Engineer: The target is cystatin B from Anas, with this sequence: MLCGGASATKPATSETQKIADEVKPQLEEKEGKTFDVFTAVEYKTQVVAGTNYFIKVHVGNDEFVHLRVFKSLPHENKPLSLHGYQSSKLKHDELTYF

The starting antibody Fv, numbered sequentially along each chain, is: VH: DVQLQESGPSLVKPSQTLSLTCSVTGDSVKRRSWSWIRKFPGNRLEYMGFVNSKGSTYYNPSLKSRISITRDTSKNQYYLDLNSVTTEDTATYYCANRTLEYWGQGTLVTVSA VL: DIVLTQSPATLSVTPGNSVSLSCRASQSIEFVLHWYQQKSHESPRLLIKYIDIRESGIPSRFSGSGSGTDFTLSINSVETEDFGMYFCQQVLTDPYTFGGGTKLEIK

Analyst: All the structures and binding effects we discuss are computed predictions, not measurements.

Engineer: The first trial is heavy-chain T99N + light-chain F31T. T99, in CDR-H3, hydrogen-bonds to the backbone of target D36, while F31, in CDR-L1, lies against target A12, T13, S14 and Q17. How does binding shift, if at all?

Analyst: It is predicted to shift sharply downward, with no reliable bound structure. Threonine may be too small to replace the ring's broad contact, though either substitution could be responsible.

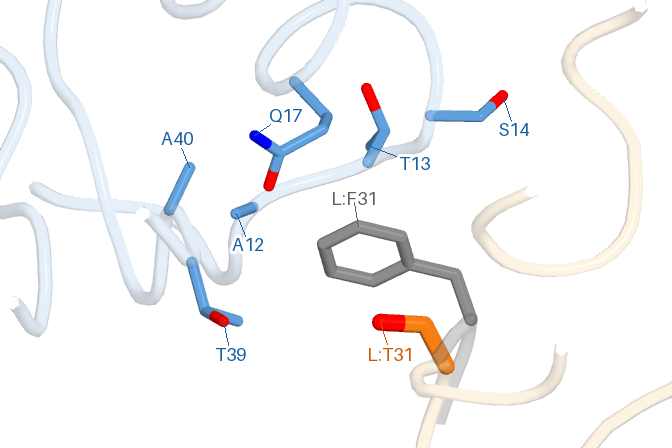
Light-chain F31T beside target A12, T13, S14 and Q17, with the old side chain gray, the new one orange and target residues blue. Only one of the repeated predictions is pictured each time, with dashes for its possible hydrogen bonds; the text goes by what most predictions agree on, which may be fewer bonds.

Engineer: Heavy-chain S33, in CDR-H1, touches target D36 and hydrogen-bonds to it through both backbone and side chain. Heavy-chain S33R + light-chain F31T, on the starting design: keep or toss?

Analyst: Toss; predicted binding worsens greatly, and the placement becomes uncertain. Arginine could complement an aspartate but may not fit here. F31T is common to both trials, so I can't single out S33R.

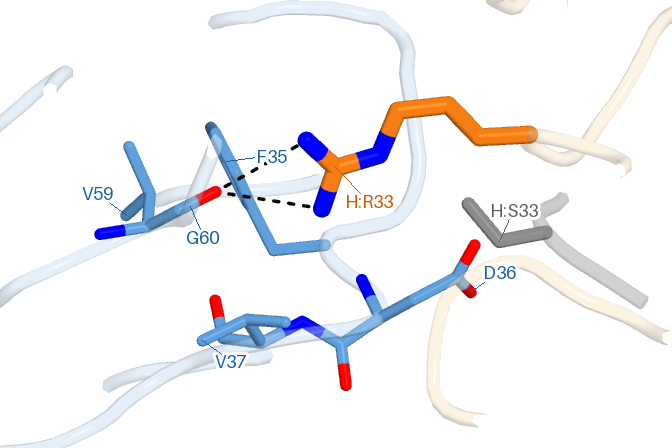
Heavy-chain S33R near target F35, D36 and V37.

Engineer: Heavy-chain R31 makes a backbone hydrogen bond to target T34. If the starting design acquires heavy-chain R31Y + S33A, which way would binding move?

Analyst: Upward, most likely, and this becomes the running best. Y31 only grazes target T34, while A33 keeps the backbone bond and close contact with target D36. The serine hydroxyl seems dispensable, but these contacts don't explain the gain or assign it to either substitution.

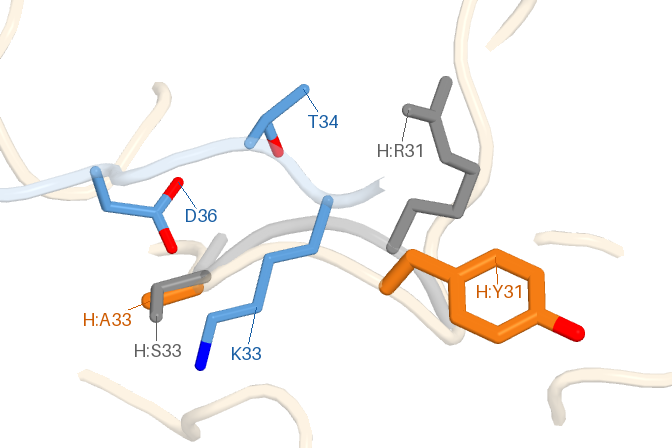
Heavy-chain R31Y + S33A with target K33, T34 and D36.

Engineer: Heavy-chain R98, in CDR-H3, rests against target D36 and V37. Would heavy-chain R98P + light-chain F31Y hurt the grip of the running best?

Analyst: Yes, it should weaken severely; no dependable complex emerges. Proline removes a long side chain and constrains the backbone, while tyrosine adds a hydroxyl to a ring already against the target. Either might disturb the fit.

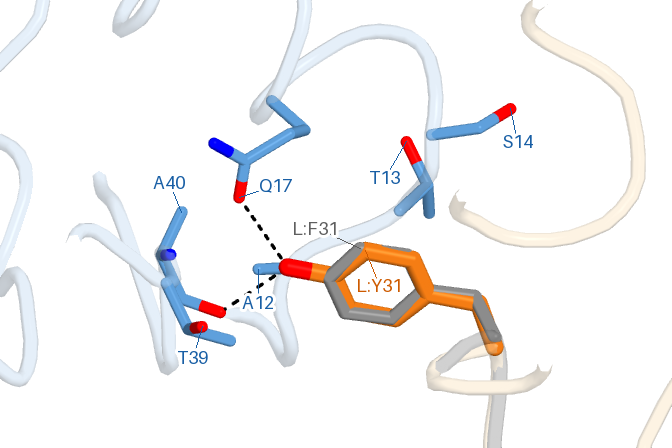
Light-chain F31Y beside target A12, T13, S14 and Q17.

Engineer: In the running best, heavy-chain N52, in CDR-H2, hydrogen-bonds to target N61. Light-chain Y50, in CDR-L2, touches target Q17 and hydrogen-bonds to target T39. Does heavy-chain N52S + light-chain Y50T gain or lose affinity?

Analyst: It loses a great deal of predicted affinity, and its position on the target is unresolved. Both side chains shorten, and threonine probably cannot span from the helix at target Q17 to the strand at T39.

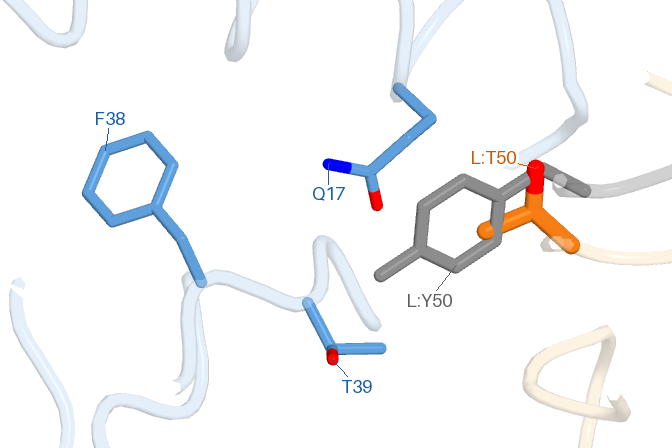
Light-chain Y50T with target Q17, F38 and T39.

Engineer: Heavy-chain R32 forms a salt bridge with target D36, which heavy-chain R98 also touches. How does binding shift with heavy-chain R32N + R98Y?

Analyst: Steeply downward in the prediction, without a trustworthy arrangement of the partners. Removing two positive charges around an aspartate is a plausible cause, although their separate shares are unknown.

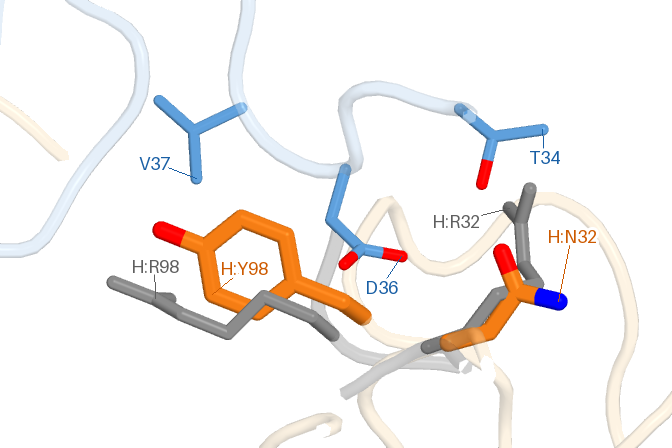
Heavy-chain R32N + R98Y laid onto the earlier design's pose, near target T34, D36 and V37.

Engineer: Heavy-chain A33 sits against target D36, and light-chain F31 still covers target A12 through S14 and Q17. Heavy-chain A33L + light-chain F31E: keep or toss?

Analyst: Toss; modelled binding is much worse, and the docking is unsettled. Leucine may crowd the aspartate, and glutamate puts a charge against an uncharged patch.

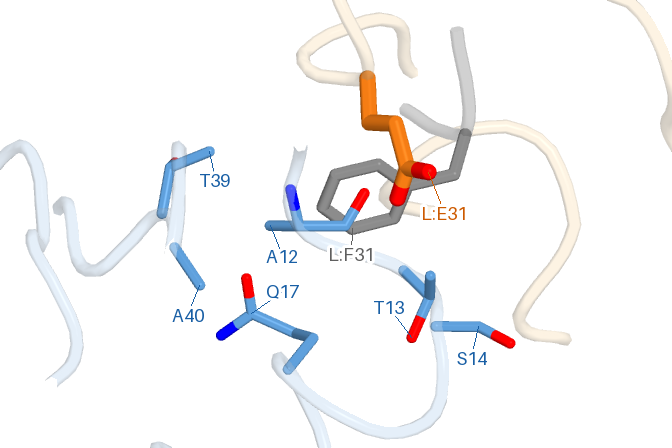
Light-chain F31E beside target A12, T13, S14 and Q17.

Engineer: Suppose the running best acquires heavy-chain R32H + A33D, changing both the salt-bridge partner of target D36 and the alanine beside it. Where would binding go?

Analyst: Downward, most likely, though less drastically. H32 touches and hydrogen-bonds to target T34 and D36. D33 keeps the backbone bond and contact but brings its negative charge close to target D36.

Elsewhere, salt bridges appear from heavy-chain K54 to target E63 and from light-chain D52 to target K18, while heavy-chain R98 and T99 lose their packing with target D36 and V37, respectively. The new bridges apparently cannot offset the poorer environment around that aspartate.

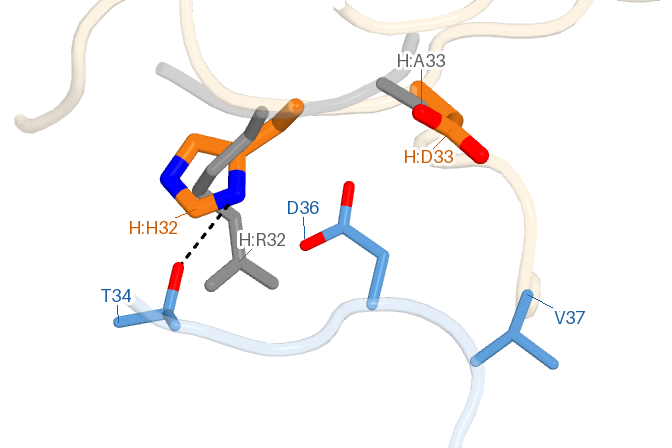
Heavy-chain R32H + A33D with target T34, D36 and V37.

Engineer: Light-chain I53, in CDR-L2, leans on target K18, and light-chain F31 covers the start of that helix. Would light-chain F31I + I53L hurt the grip?

Analyst: No, it should hold about steady, so the running best stays. I31 touches only target A12 and T13, while L53 reaches target S14, Q17 and K18. Both remain hydrophobic, and leucine may make up for the contact surrendered with the ring.

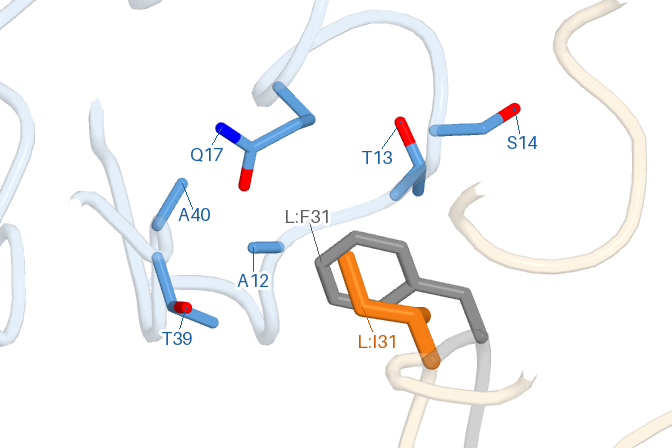
Light-chain F31I beside target A12, T13, S14 and Q17.

Engineer: Light-chain F31 and Y50 both touch target Q17, and Y50 also bonds to target T39. Tell me whether light-chain F31N + Y50L gains or loses affinity.

Analyst: It is expected to lose heavily, and no convincing binding mode remains. Both rings around target Q17 disappear, along with the tyrosine hydroxyl, probably leaving too little matching surface.

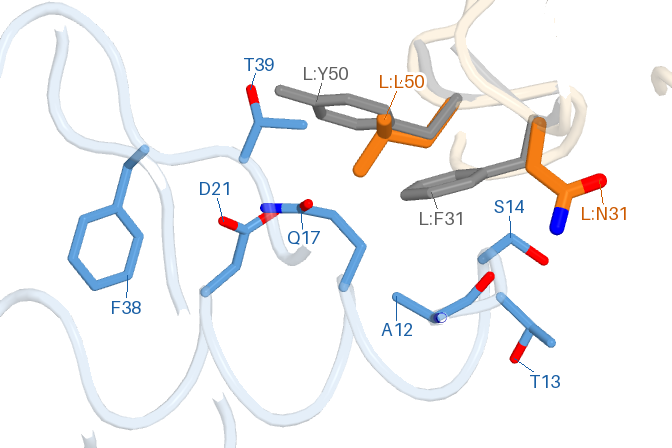
Light-chain F31N + Y50L laid onto the earlier design's pose, near target A12, S14, Q17 and T39.

Engineer: Heavy-chain A33 and R98 both contact target D36, with R98 extending to V37. How does heavy-chain A33L + R98G shift binding?

Analyst: Far downward, by prediction, with the complex poorly defined. Glycine removes the arginine's contact surface and loosens the loop, while leucine may again be too bulky. Neither is tested alone.

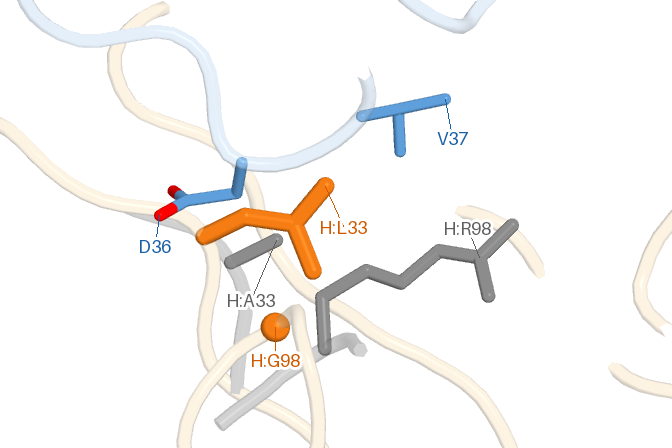
Heavy-chain A33L + R98G with target D36 and V37.

Engineer: Light-chain Y50 links target Q17 and T39, whereas light-chain I51 has no consistent target contact. Light-chain Y50W + I51L: keep or toss?

Analyst: Keep; predicted binding improves, giving a new running best. W50 lies against target Q17 and T39 and hydrogen-bonds to target D21, while L51 makes no lasting contact. Heavy-chain T99 loses its packing with target V37, and light-chain K49 loses a salt bridge to target D21.

Tryptophan's broad ring and NH donor plausibly suit this junction of helix and strand, though an indirect contribution from L51 remains possible.

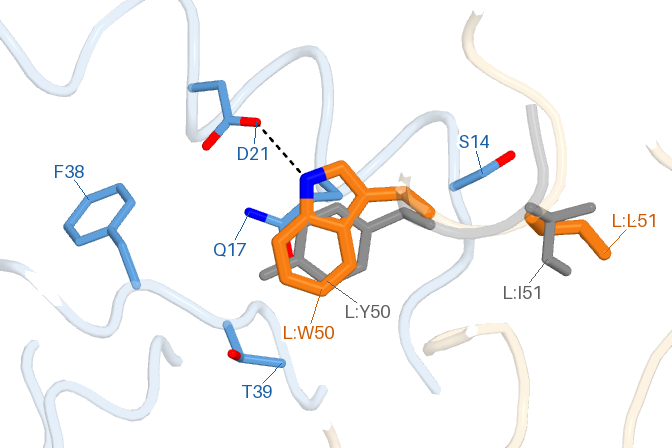
Light-chain Y50W + I51L near target Q17, D21 and T39.

Engineer: Heavy-chain T99 now just brushes target D36, and light-chain F31 retains its patch. If the running best acquires heavy-chain T99I + light-chain F31W, which way would binding move?

Analyst: Strongly downward, most likely; the binder cannot be placed with confidence. Tryptophan may be oversized at this site, or isoleucine may sit poorly beside the aspartate.

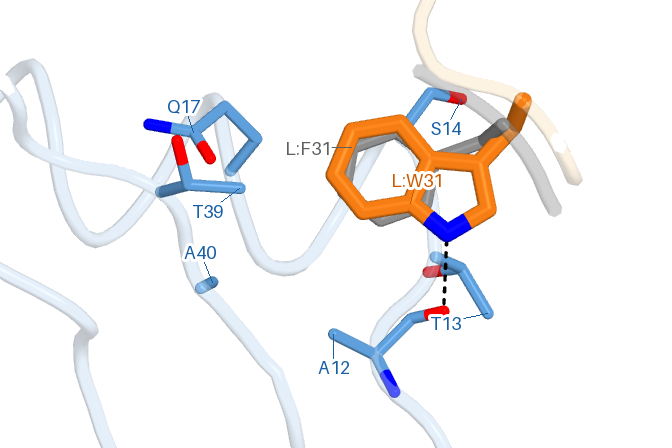
Light-chain F31W beside target A12, T13, S14 and Q17.

Engineer: Light-chain D52 hydrogen-bonds to target S14, and light-chain I53 meets target K18. Would light-chain D52L + I53Y hurt the grip?

Analyst: Yes, the modelled grip weakens greatly, leaving no credible bound geometry. Leucine's side chain cannot accept the serine's hydrogen bond, and tyrosine may be too large against the helix.

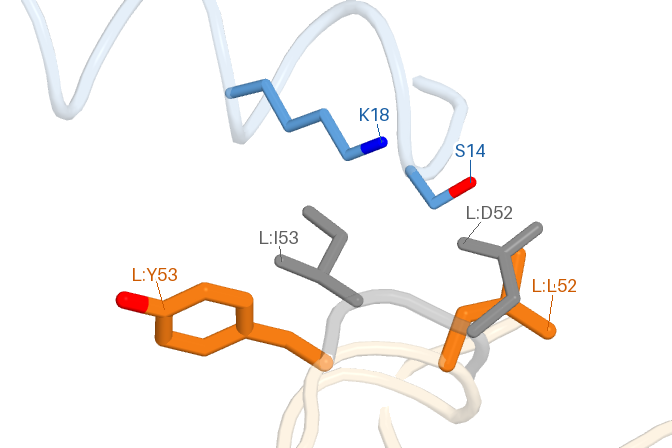
Light-chain D52L + I53Y with target S14 and K18.

Engineer: Light-chain F31 and W50 together cover target A12 through S14, Q17 and T39, with W50 bonded to target D21. Does light-chain F31S + W50Q gain or lose affinity?

Analyst: Computed affinity falls a long way, and the orientation is uncertain. Glutamine can donate a hydrogen bond, but neither replacement offers the broad nonpolar face this surface seems to favor.

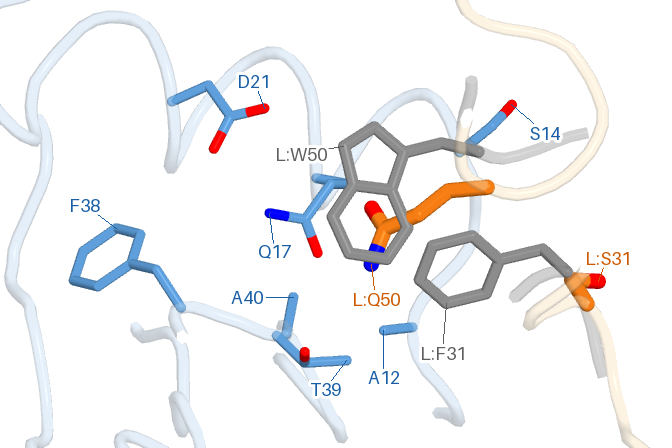
Light-chain F31S + W50Q laid onto the earlier design's pose, near target S14, Q17, D21 and T39.

Engineer: In the running best, heavy-chain Y31 has a backbone hydrogen bond to target T34, and heavy-chain N52 only skims target N61. How does binding shift with heavy-chain Y31T + N52S?

Analyst: It is predicted to shift downward, although the complex stays defined. T31 has only a glancing contact with target T34, and S52 has no persistent partner. The smaller side chains may loosen this edge of the interface.

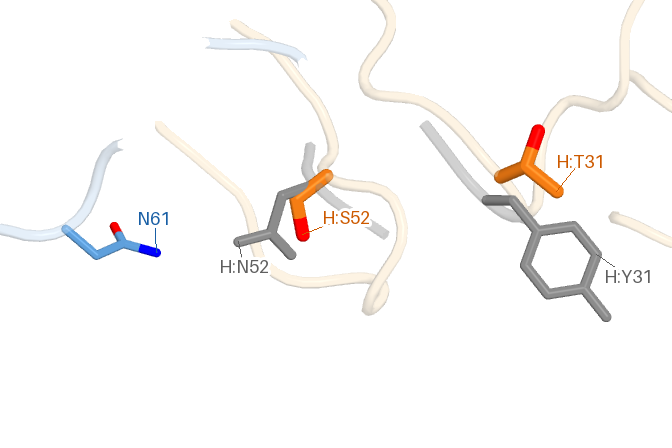
Heavy-chain Y31T + N52S with target N61.

Engineer: Heavy-chain N52 lightly touches target N61, and light-chain I53 rests on target K18. Heavy-chain N52S + light-chain I53E: keep or toss?

Analyst: Toss; expected binding drops sharply, with no clear placement. N52S still allowed a defined complex in the previous trial, so suspicion falls on I53E. Glutamate might pair with lysine, but it sacrifices hydrophobic contact and could be repelled by target D21.

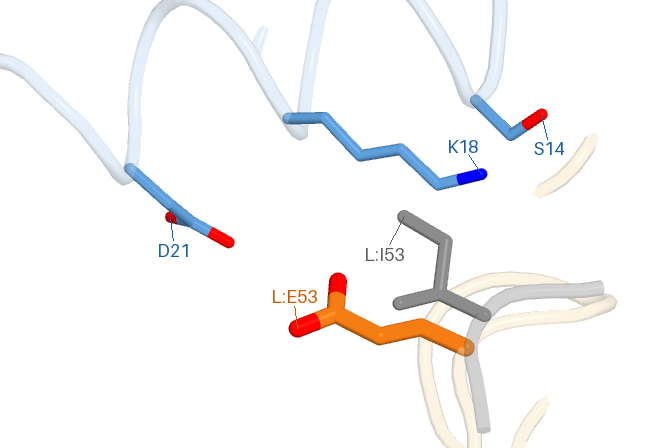
Light-chain I53E with target S14, K18 and D21.

Engineer: Neither light-chain E30, in CDR-L1, nor light-chain V91, in CDR-L3, contacts the target consistently. If the running best acquires light-chain E30Q + V91P, where would binding go?

Analyst: Upward, most likely, so both are carried forward. Q30 grazes target P11, P91 has no stable contact, and heavy-chain T99 regains its packing with target V37. A subtle change in loop shape is possible, but the contacts offer little explanation.

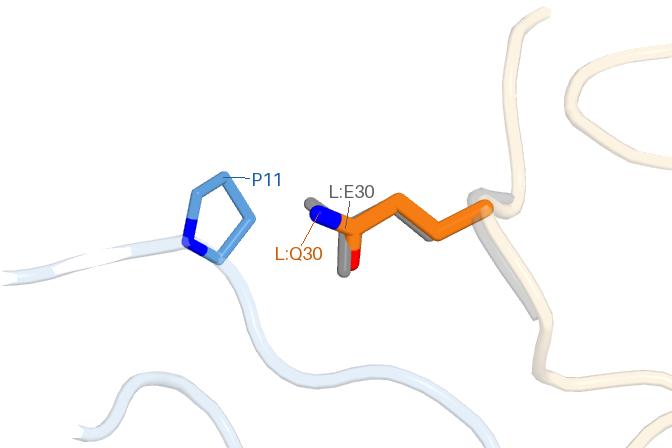
Light-chain E30Q near target P11.

Engineer: Which design is best overall?

Analyst: That one, which is predicted to bind far better than the start and has a confidently modelled interface. It carries heavy-chain R31Y + S33A and light-chain E30Q + Y50W + I51L + V91P: VH: DVQLQESGPSLVKPSQTLSLTCSVTGDSVKYRAWSWIRKFPGNRLEYMGFVNSKGSTYYNPSLKSRISITRDTSKNQYYLDLNSVTTEDTATYYCANRTLEYWGQGTLVTVSA VL: DIVLTQSPATLSVTPGNSVSLSCRASQSIQFVLHWYQQKSHESPRLLIKWLDIRESGIPSRFSGSGSGTDFTLSINSVETEDFGMYFCQQPLTDPYTFGGGTKLEIK

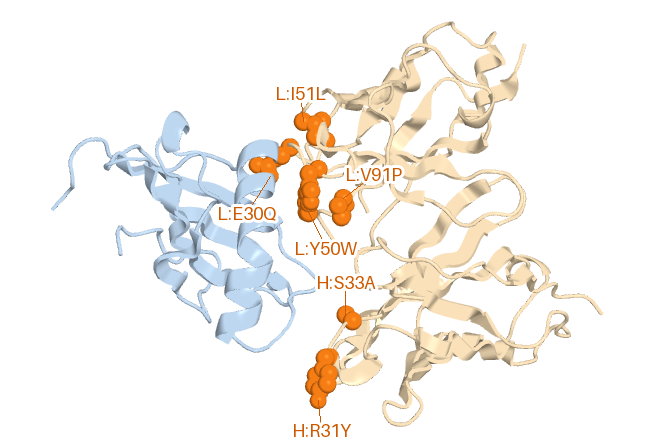
The whole final complex, with the target pale blue, the binder pale orange and side chains that differ from the start as orange spheres.

Engineer: What does this target want from a binder?

Analyst: The predictions favor covering two patches, though paired substitutions leave individual preferences tentative. At the target loop holding T34, D36 and V37, they favor backbone hydrogen bonds from heavy-chain Y31 and a small, neutral residue such as alanine at heavy-chain 33. They also favor retaining heavy-chain R32, R98 and T99, and avoiding bulk or negative charge at position 33.

Around the target helix, they favor light-chain F31 over target A12 through S14 and Q17, with isoleucine tolerated alongside light-chain I53L. Light-chain 50 does best as tryptophan, spanning target Q17 and T39 and bonding to D21. Light-chain 52 suits an acceptor such as aspartate for target S14, and light-chain 53 an aliphatic side chain against target K18. Variants with small or polar replacements for the two light-chain rings, a larger ring at light-chain 31, or glutamate at light-chain 53 are all predicted to bind much worse.